The target is a bacterial protein containing a carboxymuconolactone decarboxylase-like domain. Its site is a helical surface of hydrophobic and charged side chains, approached here by a nanobody.

Target sequence: MSENYDFKNLEPDGMTFMLTHRKEVMVSYMKMVGSLGEHLDEKTKQLIMLALQMTSPSPQAIKVIVPKALRAGATRDEILDAMILTVPSVGISTVLRILPDVLTALAEFAGDGG

Starting nanobody: EVQLVESGGGLVQAGGFLRLSCELRGSIFSTDLIAWFRQAPGKEREFVAGMVKFTLYAEFVKGRFTISRDNAKSTVYLQMSSLKPEDTAIYFCARQEFPIGYNDPSSYDYWGRGTQVTVSS

Folding the sequences together gives this model.
């Protein structure tokens, strides 16, 4: 099925484009994600995902993942250790560069919770 | 800031139907996933249905429930039909801003207080 759309009037937002014009891809992706980790508890899944983020870290991804891990029951030290555990693989420079974003996300969650 | 207010719960006989409403207040975007979860006594919250620009349903729904949205009223609905005693639970409305993990409660940052649905045999 071809979709007709006017490129002059498309929003430049990637999420909006995918949810609107590639719905089948997004539905399939979300179902696949929802099926992952059947034999792991949610805390474990989120700590693994945080560790994997260290291979290509972004501040925006950290802002999503850290609160999710905390809500799943991870402690602050567990989150820090999951990140630091990756040092032999990704290098200490990588960890040091993203660590401020992790610390900021941890502080913002605590401030919200009191 | 976001607030979700559920209504429409109640007591209904098996085979009956009910429509739950979730009023959306605050900064909610069209890319946000709005979902219904339910929690029976002694059980964990489980995903029922979700909506962004398309719909997602838990397998146990099997066409019995329909999620919809009325943007003019800023309200998301869960139309439930062919209700079974097993559907008895508190039903919660929830929102996540970045809709990747739709069926995991920890992905949702805002929750309503819930509305009780009781299905008698």
């Amino acid at each position: 099925m071809s979709e007709n759309y006017d490129f002059k009037n498309l929003e430049p937002d990637g999420m909006t484009f995918m949810l609107t014009h590639r719905k089948e891809v997004m539905v399939s992706y979300m179902k696949m994600v929802g099926s992952l980790g059947e034999h792991l508890d949610e805390k474990t899944k989120q700590l693994i995902m945080l560790a994997l983020q260290m291979t290509s870290p972004s501040p925006q991804a950290i802002k999503v993942i850290v609160p999710k891990a905390l809500r799943a029951g991870a402690t602050r030290d567990e989150i820090l250790d999951a990140m630091i555990l990756t040092v032999p693989s990704v290098g200490i420079s990588t960890v040091l560069r993203i660590l401020p974003d992790v610390l900021t996300a941890l502080a913002e969650f605590a401030g919200d919770g009191g | 800031e976001v607030q979700l207010v559920e209504s429409g719960g109640g007591l209904v006989q098996a085979g009956g139907f009910l429509r739950l409403s979730c009023e959306l207040r605050g900064s909610i975007f069209s890319t946000d996933l709005i979902a219904w979860f339910r929690q029976a006594p002694g059980k964990e919250r489980e995903f029922v249905a979700g909506m962004v620009k398309f719909t997602l349903y838990a397998e146990f729904v099997k066409g019995r429930f329909t999620i919809s949205r009325d943007n003019a009223k800023s309200t998301v609905y869960l139309q439930m039909s062919s209700l079974k005693p097993e559907d008895t639970a508190i039903y919660f409305c929830a929102r996540q801003e970045f809709p990747i993990g739709y069926n995991d409660p920890s992905s949702y940052d805002y929750w309503g207080r819930g509305t009780q649905v009781t299905v008698s045999s």

Structures and effects alike come from computer prediction and may not reflect real binding. Numbering runs sequentially along each chain, not by an antibody scheme. Every substitution is in the nanobody, and each mutant is compared with the parent sequence, the best design so far.

Asp104 in CDR3 forms a salt bridge with target Lys68 but lies against target Glu42. Might p.Asp104Ser be expected to bind more poorly?

Prediction: No; it should bind better, and it becomes the parent sequence. Ser104 and nearby Ser106 both hydrogen-bond to Glu42. Relieving the repulsion between two acids probably outweighs the lost salt bridge.

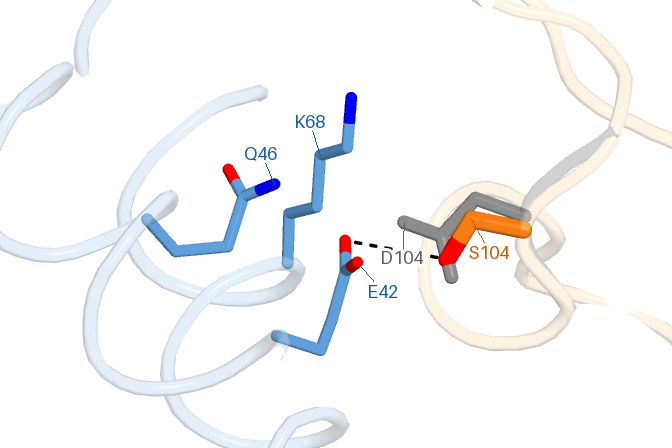
Position of p.Asp104Ser beside target Glu42, Gln46 and Lys68, with the old side chain gray, the new orange and target residues blue. In every panel, a dashed line is a polar contact in that particular model; the description keeps to bonds found in a majority of the models.

Thr31 in CDR1 touches target Met15, Thr16 and Leu19, while Phe54 in CDR2 nestles among target Leu19, Lys23, Met26, Val27 and Met30. Does pairing p.Thr31His with p.Phe54Tyr favour binding or disfavour it?

Prediction: Strongly disfavours it. No reliable pose emerges. A larger residue at 31 or a hydroxyl in the greasy patch around 54 could be responsible.

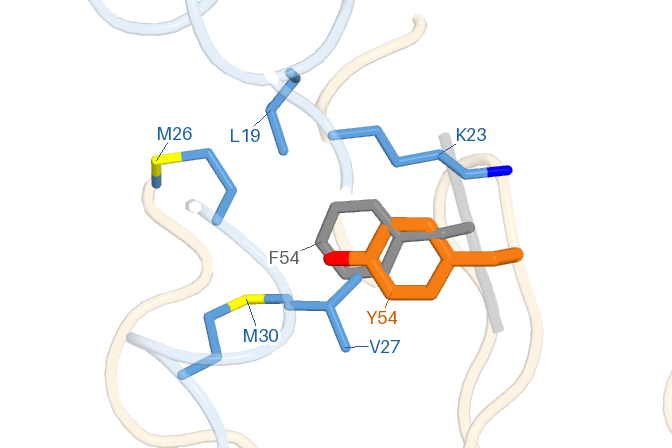
The p.Phe54Tyr substitution among target Leu19, Lys23, Met26, Val27 and Met30.

Asp109 in CDR3 only grazes target Arg71. If p.Asp109Met were adopted, would it be worth keeping?

Prediction: No, binding declines, and the nanobody's placement becomes uncertain. So light a contact explains little, though an acid may suit the positive charge nearby.

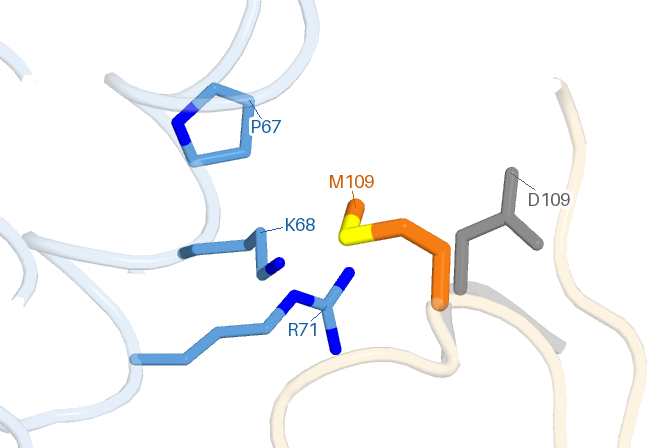
The p.Asp109Met substitution near target Pro67, Lys68 and Arg71.

Leu56 in CDR2 rests on target Lys31, and Ser104 hydrogen-bonds to target Glu42. What is your best estimate of whether p.Leu56Val with p.Ser104Ala strengthens, weakens or preserves binding?

Prediction: Roughly preserves it, by this estimate, and the parent sequence stays. Both smaller residues only brush their partners, suggesting that removing the acid at 104 matters more than serine's hydrogen bond.

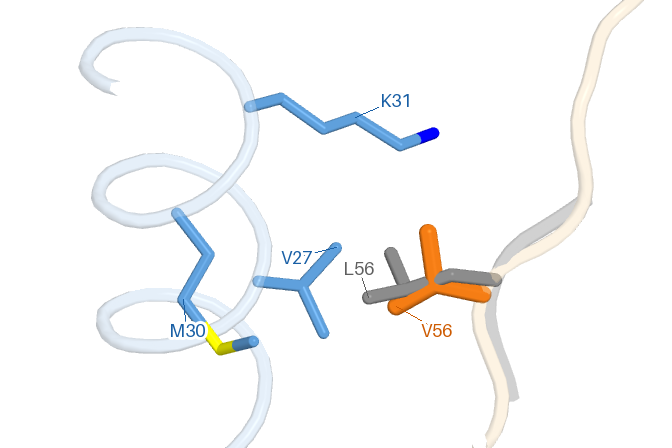
The p.Leu56Val substitution near target Val27, Met30 and Lys31.

Tyr108 in CDR3 makes only marginal contact with target Arg71. Might p.Tyr108Ile be expected to bind more poorly?

Prediction: Yes, much poorer binding is expected, with no dependable pose. Target contacts do not explain this; the ring may support the loop's own shape.

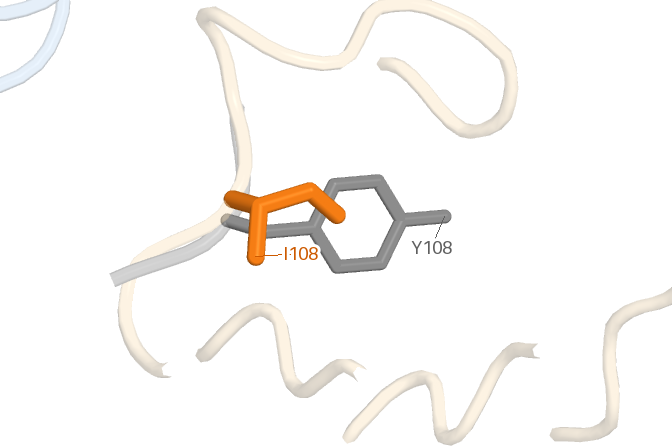
The p.Tyr108Ile mutant laid onto the earlier design's pose, with no target residue close enough to draw.

Pro99 in CDR3 lies against target Met15. Does p.Pro99Trp favour binding or disfavour it?

Prediction: Disfavours it heavily, leaving the complex poorly defined. Tryptophan may be too bulky, and the loop loses proline's backbone constraint.

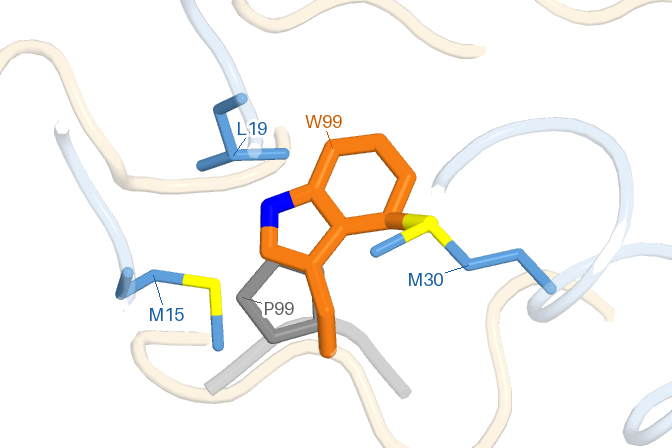
The p.Pro99Trp substitution near target Met15, Leu19 and Met30.

Ser106 in CDR3 hydrogen-bonds to target Glu42, touches target Arg71 and Ala72, and bonds to Arg71 through its backbone. Would p.Ser106Gly be worth keeping for binding purposes?

Prediction: No, binding declines with it, and no clear pose remains. Glycine offers no side chain for packing and may loosen the loop.

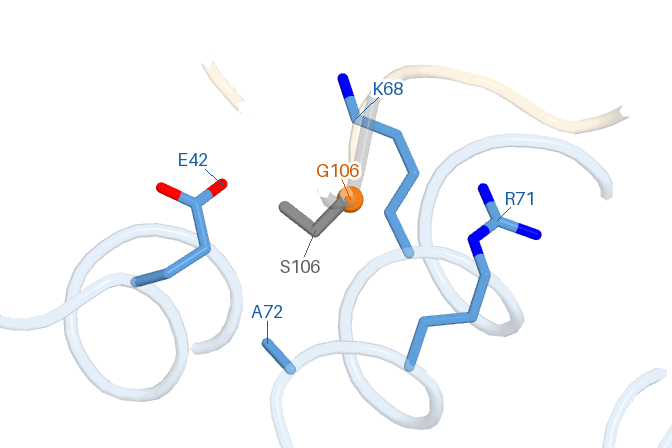
The p.Ser106Gly substitution near target Glu42, Lys68, Arg71 and Ala72.

Tyr102 in CDR3 leans on target Met30. Would you estimate that p.Tyr102Ile strengthens, weakens or preserves binding?

Prediction: Greatly weakens it, by this estimate, and the model cannot place the nanobody convincingly. Being hydrophobic seems insufficient here; a branched side chain may not substitute for a flat ring.

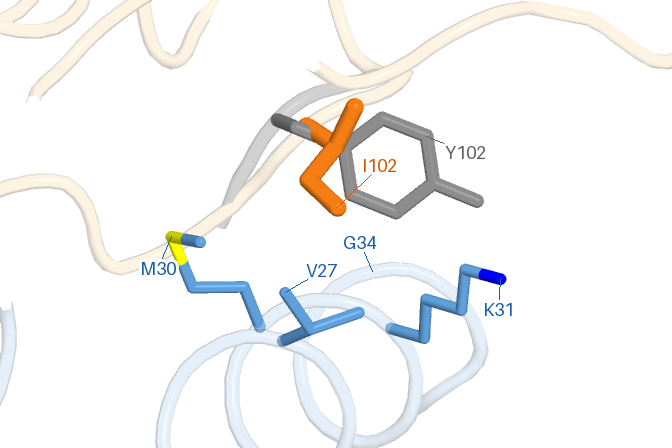
The p.Tyr102Ile substitution near target Val27, Met30, Lys31 and Gly34.

Asn103 in CDR3 hydrogen-bonds to the backbone of target Gly34, while Ser106 meets target Glu42, Arg71 and Ala72. Might p.Asn103Ser with p.Ser106Gln be expected to bind more poorly?

Prediction: Yes, poorer binding is expected. The shorter Ser103 has no lasting target contact. Gln106 keeps all three neighbours but lacks the hydrogen bond to Glu42. Losing the Gly34 anchor is a plausible cause, though neither substitution is tested alone.

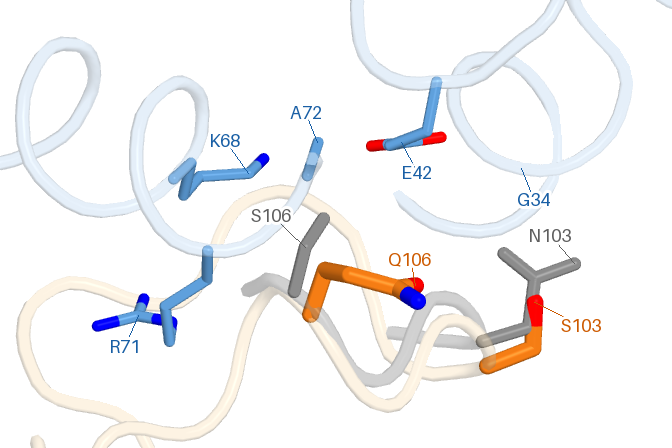
The p.Ser106Gln and p.Asn103Ser substitutions near target Gly34, Glu42, Lys68, Arg71 and Ala72.

The parent sequence still has Tyr102 against target Met30. Does p.Tyr102Ser favour binding or disfavour it?

Prediction: Sharply disfavours it, without a credible pose. Neither a small hydroxyl-bearing residue nor isoleucine replaces tyrosine, which points to the aromatic ring.

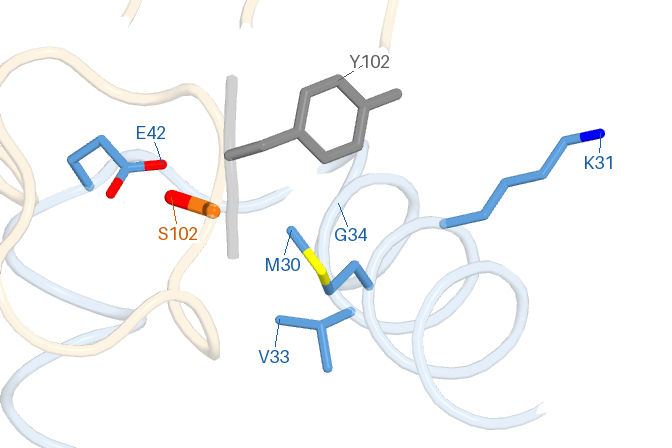
The p.Tyr102Ser substitution near target Met30, Lys31, Val33, Gly34 and Glu42.

Phe54 fills the patch formed by target Leu19, Lys23, Met26, Val27 and Met30. If p.Phe54Leu were adopted, would it be worth keeping?

Prediction: No, binding declines steeply, and the pose becomes unreliable. Leucine is hydrophobic too, but probably cannot cover this broad patch as phenylalanine does.

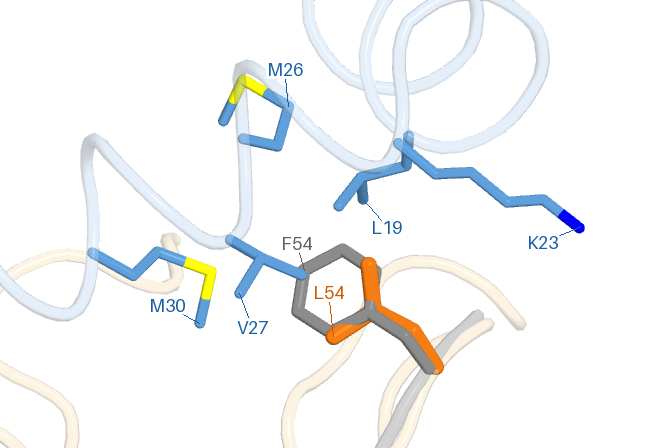
The p.Phe54Leu substitution among target Leu19, Lys23, Met26, Val27 and Met30.

Ser104 and Ser106 both hydrogen-bond to target Glu42, and Ser106 also meets target Arg71 and Ala72. Would you estimate that p.Ser104His with p.Ser106Lys strengthens, weakens or preserves binding?

Prediction: Weakens it severely, with no settled arrangement. Two larger residues may crowd the loop, or lysine may be repelled by target Lys68 and Arg71.

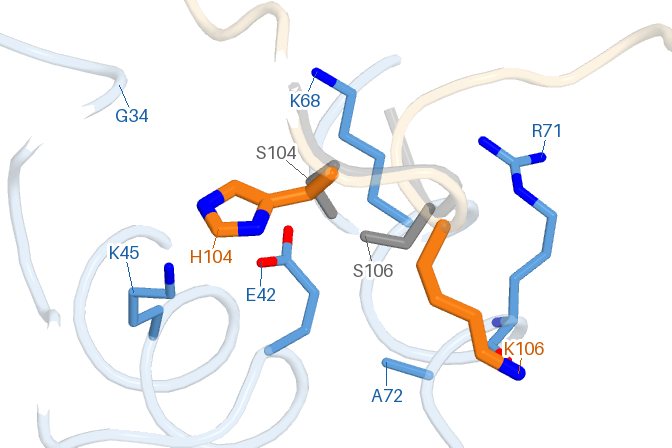
The p.Ser106Lys and p.Ser104His substitutions near target Gly34, Glu42, Lys45, Lys68, Arg71 and Ala72.

Val52 in CDR2 touches target Leu19, and Ile100 in CDR3 touches target Tyr29. Might p.Val52Trp with p.Ile100Met be expected to bind more poorly?

Prediction: Yes, far poorer binding is expected, and no trustworthy pose is found. Tryptophan's bulk is a natural suspect, but methionine's share cannot be separated.

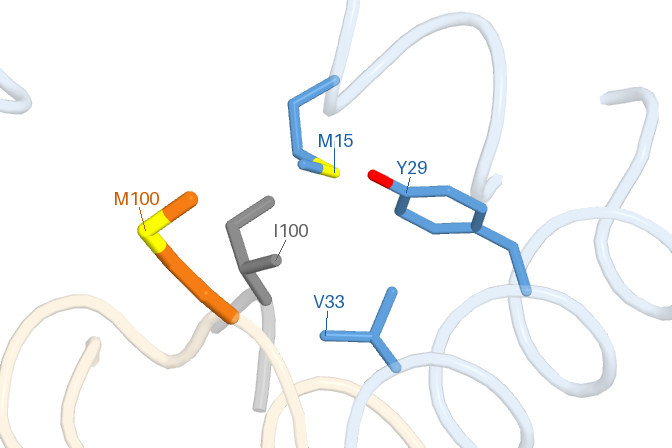
The p.Ile100Met substitution near target Met15, Tyr29 and Val33.

Ser106 still hydrogen-bonds to target Glu42 and sits against target Arg71 and Ala72. Does p.Ser106Val favour binding or disfavour it?

Prediction: Favours it, and this mutant becomes the parent sequence. Valine gives up the bond to Glu42 but contacts all three residues and retains the backbone bond to Arg71. Compact, nonpolar packing seems more valuable here than a hydroxyl.

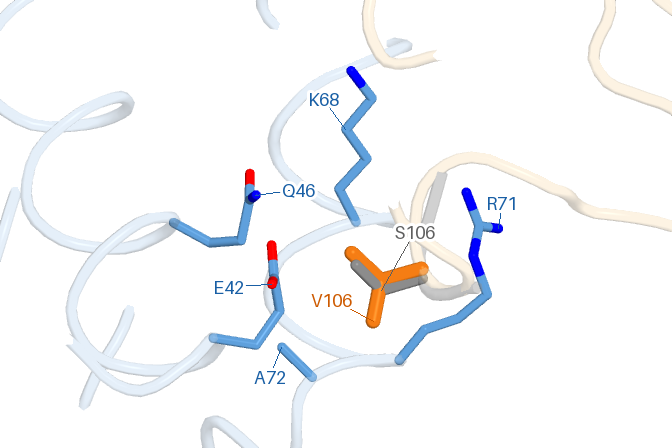
The p.Ser106Val substitution near target Glu42, Gln46, Lys68, Arg71 and Ala72.

In CDR3, Gln96 has no consistent target contact, and Ser107 just brushes target Lys68 and Arg71. Would p.Gln96Thr with p.Ser107Asp be worth keeping?

Prediction: Yes, binding improves, and both pass into the parent sequence. Asp107 forms a salt bridge with Lys68, while Thr96 stays clear of the target. The nanobody's Ile100 gains contact with target Met15, and its Tyr108 backbone bonds to Arg71. The charge pairing is an attractive explanation, but neither substitution is isolated.

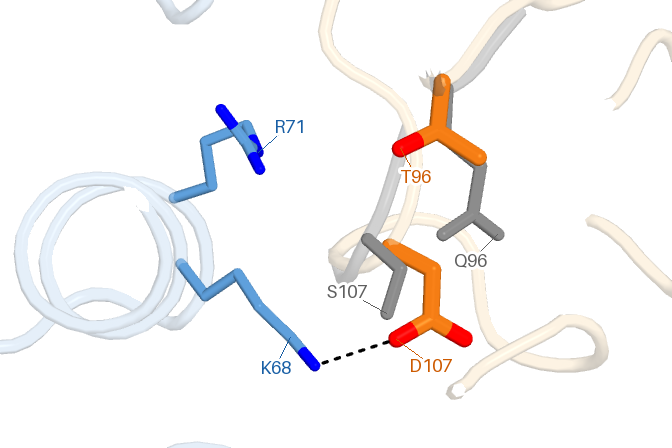
The p.Ser107Asp and p.Gln96Thr substitutions, with target Lys68 and Arg71.

Ile100 now touches target Met15, Tyr29 and Val33. What is your best estimate of whether p.Ile100Arg strengthens, weakens or preserves binding?

Prediction: Weakens it, by this estimate. Arginine keeps only Tyr29. The nanobody's Pro99 gains target Met30, but its Lys53 loses a backbone bond to target Lys23. A long, charged side chain probably suits this hydrophobic patch poorly.

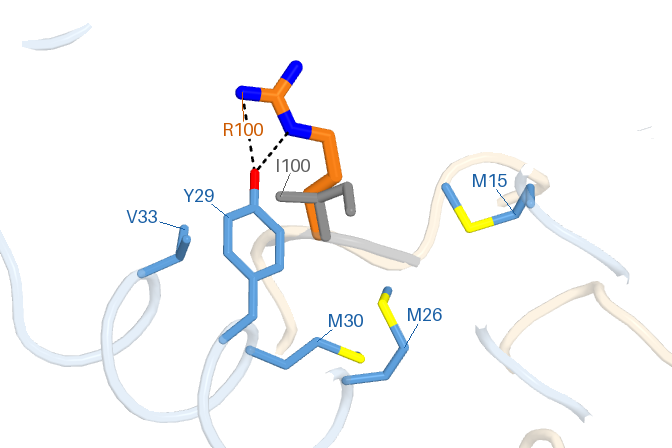
The p.Ile100Arg substitution near target Met15, Met26, Tyr29, Met30 and Val33.

Ser104 hydrogen-bonds to target Glu42, and Asp109 skims target Arg71. Might p.Ser104Arg with p.Asp109Met be expected to bind more poorly?

Prediction: Yes, poorer binding is expected. Arg104 makes a salt bridge with Glu42 but approaches the like-charged target Lys45. Met109 still skims Arg71, and the nanobody's Tyr108 loses its backbone bond there. Since p.Asp109Met is unfavourable alone in an earlier parent sequence, arginine need not be the cause.

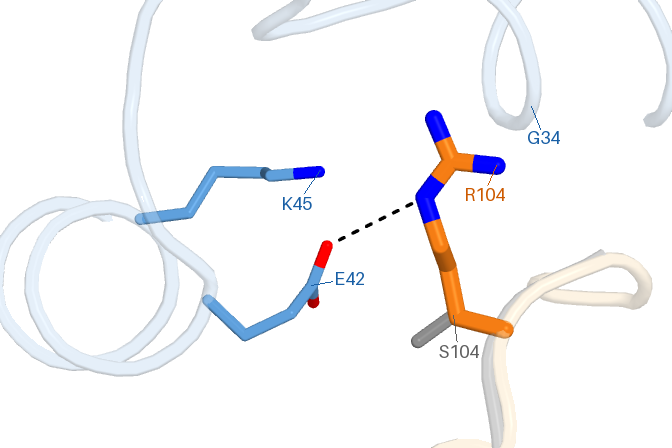
The p.Ser104Arg substitution near target Gly34, Glu42 and Lys45.

Leu56 rests on target Lys31, and Val106 fits against target Glu42, Arg71 and Ala72. Does p.Leu56Glu with p.Val106Asp favour binding or disfavour it?

Prediction: Strongly disfavours it, and the pose is left in doubt. An acid at 106 may revive the repulsion with Glu42, though Glu56 could also contribute.

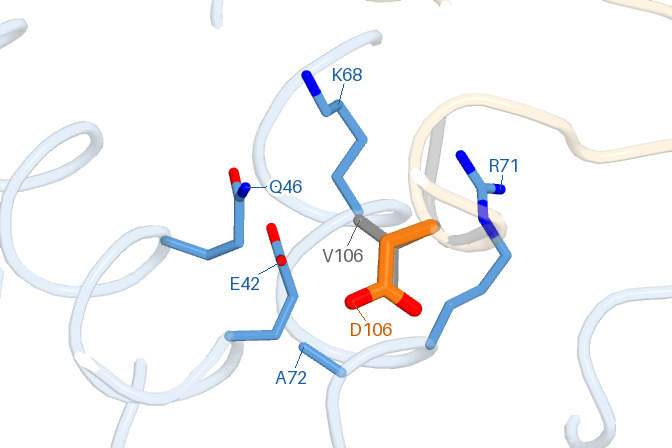
The p.Val106Asp substitution, with the mutant laid onto the earlier design's pose, near target Glu42, Gln46, Lys68, Arg71 and Ala72.

Leu33 in CDR1 scarcely reaches target Met30, while Ile100 meets target Met15, Tyr29 and Val33. Would p.Leu33Phe with p.Ile100Phe be worth keeping?

Prediction: No, binding declines. Phe33 packs against Met30, and Phe100 trades Val33 for target Met26. The nanobody's Pro99 shifts from target Met15 and Leu19 to Met30, and its Tyr108 loses the bond to Arg71. Together, the rings may displace CDR3.

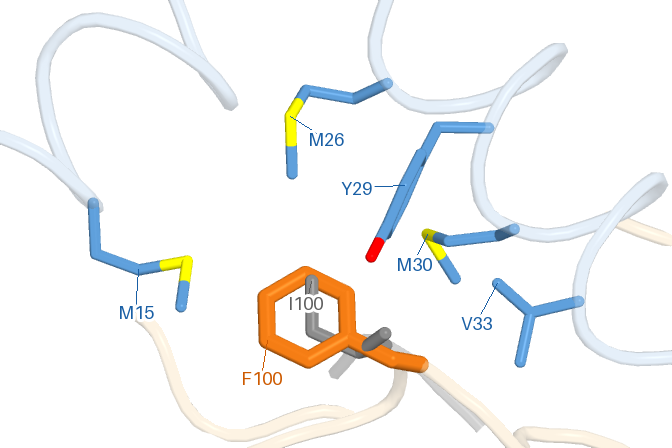
The p.Ile100Phe substitution near target Met15, Met26, Tyr29, Met30 and Val33.

The best design overall carries p.Gln96Thr, p.Asp104Ser, p.Ser106Val and p.Ser107Asp. It is predicted to bind far better than the starting nanobody, with moderate confidence in the modelled interface.

Final nanobody: EVQLVESGGGLVQAGGFLRLSCELRGSIFSTDLIAWFRQAPGKEREFVAGMVKFTLYAEFVKGRFTISRDNAKSTVYLQMSSLKPEDTAIYFCARTEFPIGYNSPVDYDYWGRGTQVTVSS

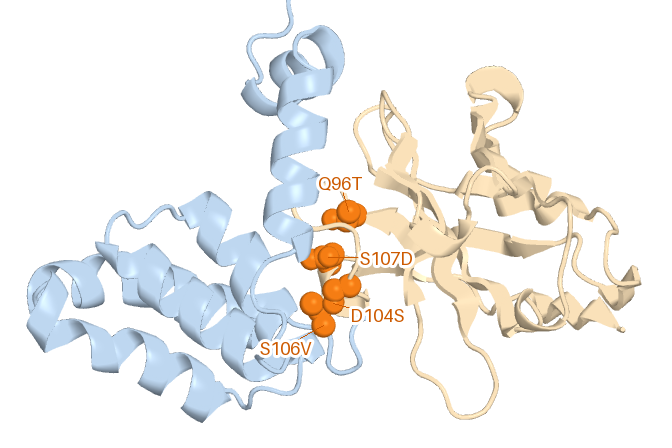
The whole final complex, target pale blue and nanobody pale orange, with side chains that differ from the start as orange spheres.

What does this target want from a binder? On its hydrophobic face, the predictions favour closely fitted side chains: Phe54 in the patch between target Leu19 and Met30, Tyr102 on Met30, Pro99 against Met15 and Leu19, and Ile100 against Met15, Tyr29 and Val33. They also favour retaining Tyr108 and Asp109, despite their few contacts, and probably Asn103 for its bond to target Gly34.

At the charged end, they favour a small, neutral residue at 104 beside target Glu42, compact valine at 106 and, tested only alongside Thr96, an acid at 107 facing target Lys68. They argue against acids beside Glu42, a charged residue at 100, extra bulk in the hydrophobic face and loss of the rings at 54, 102 and 108.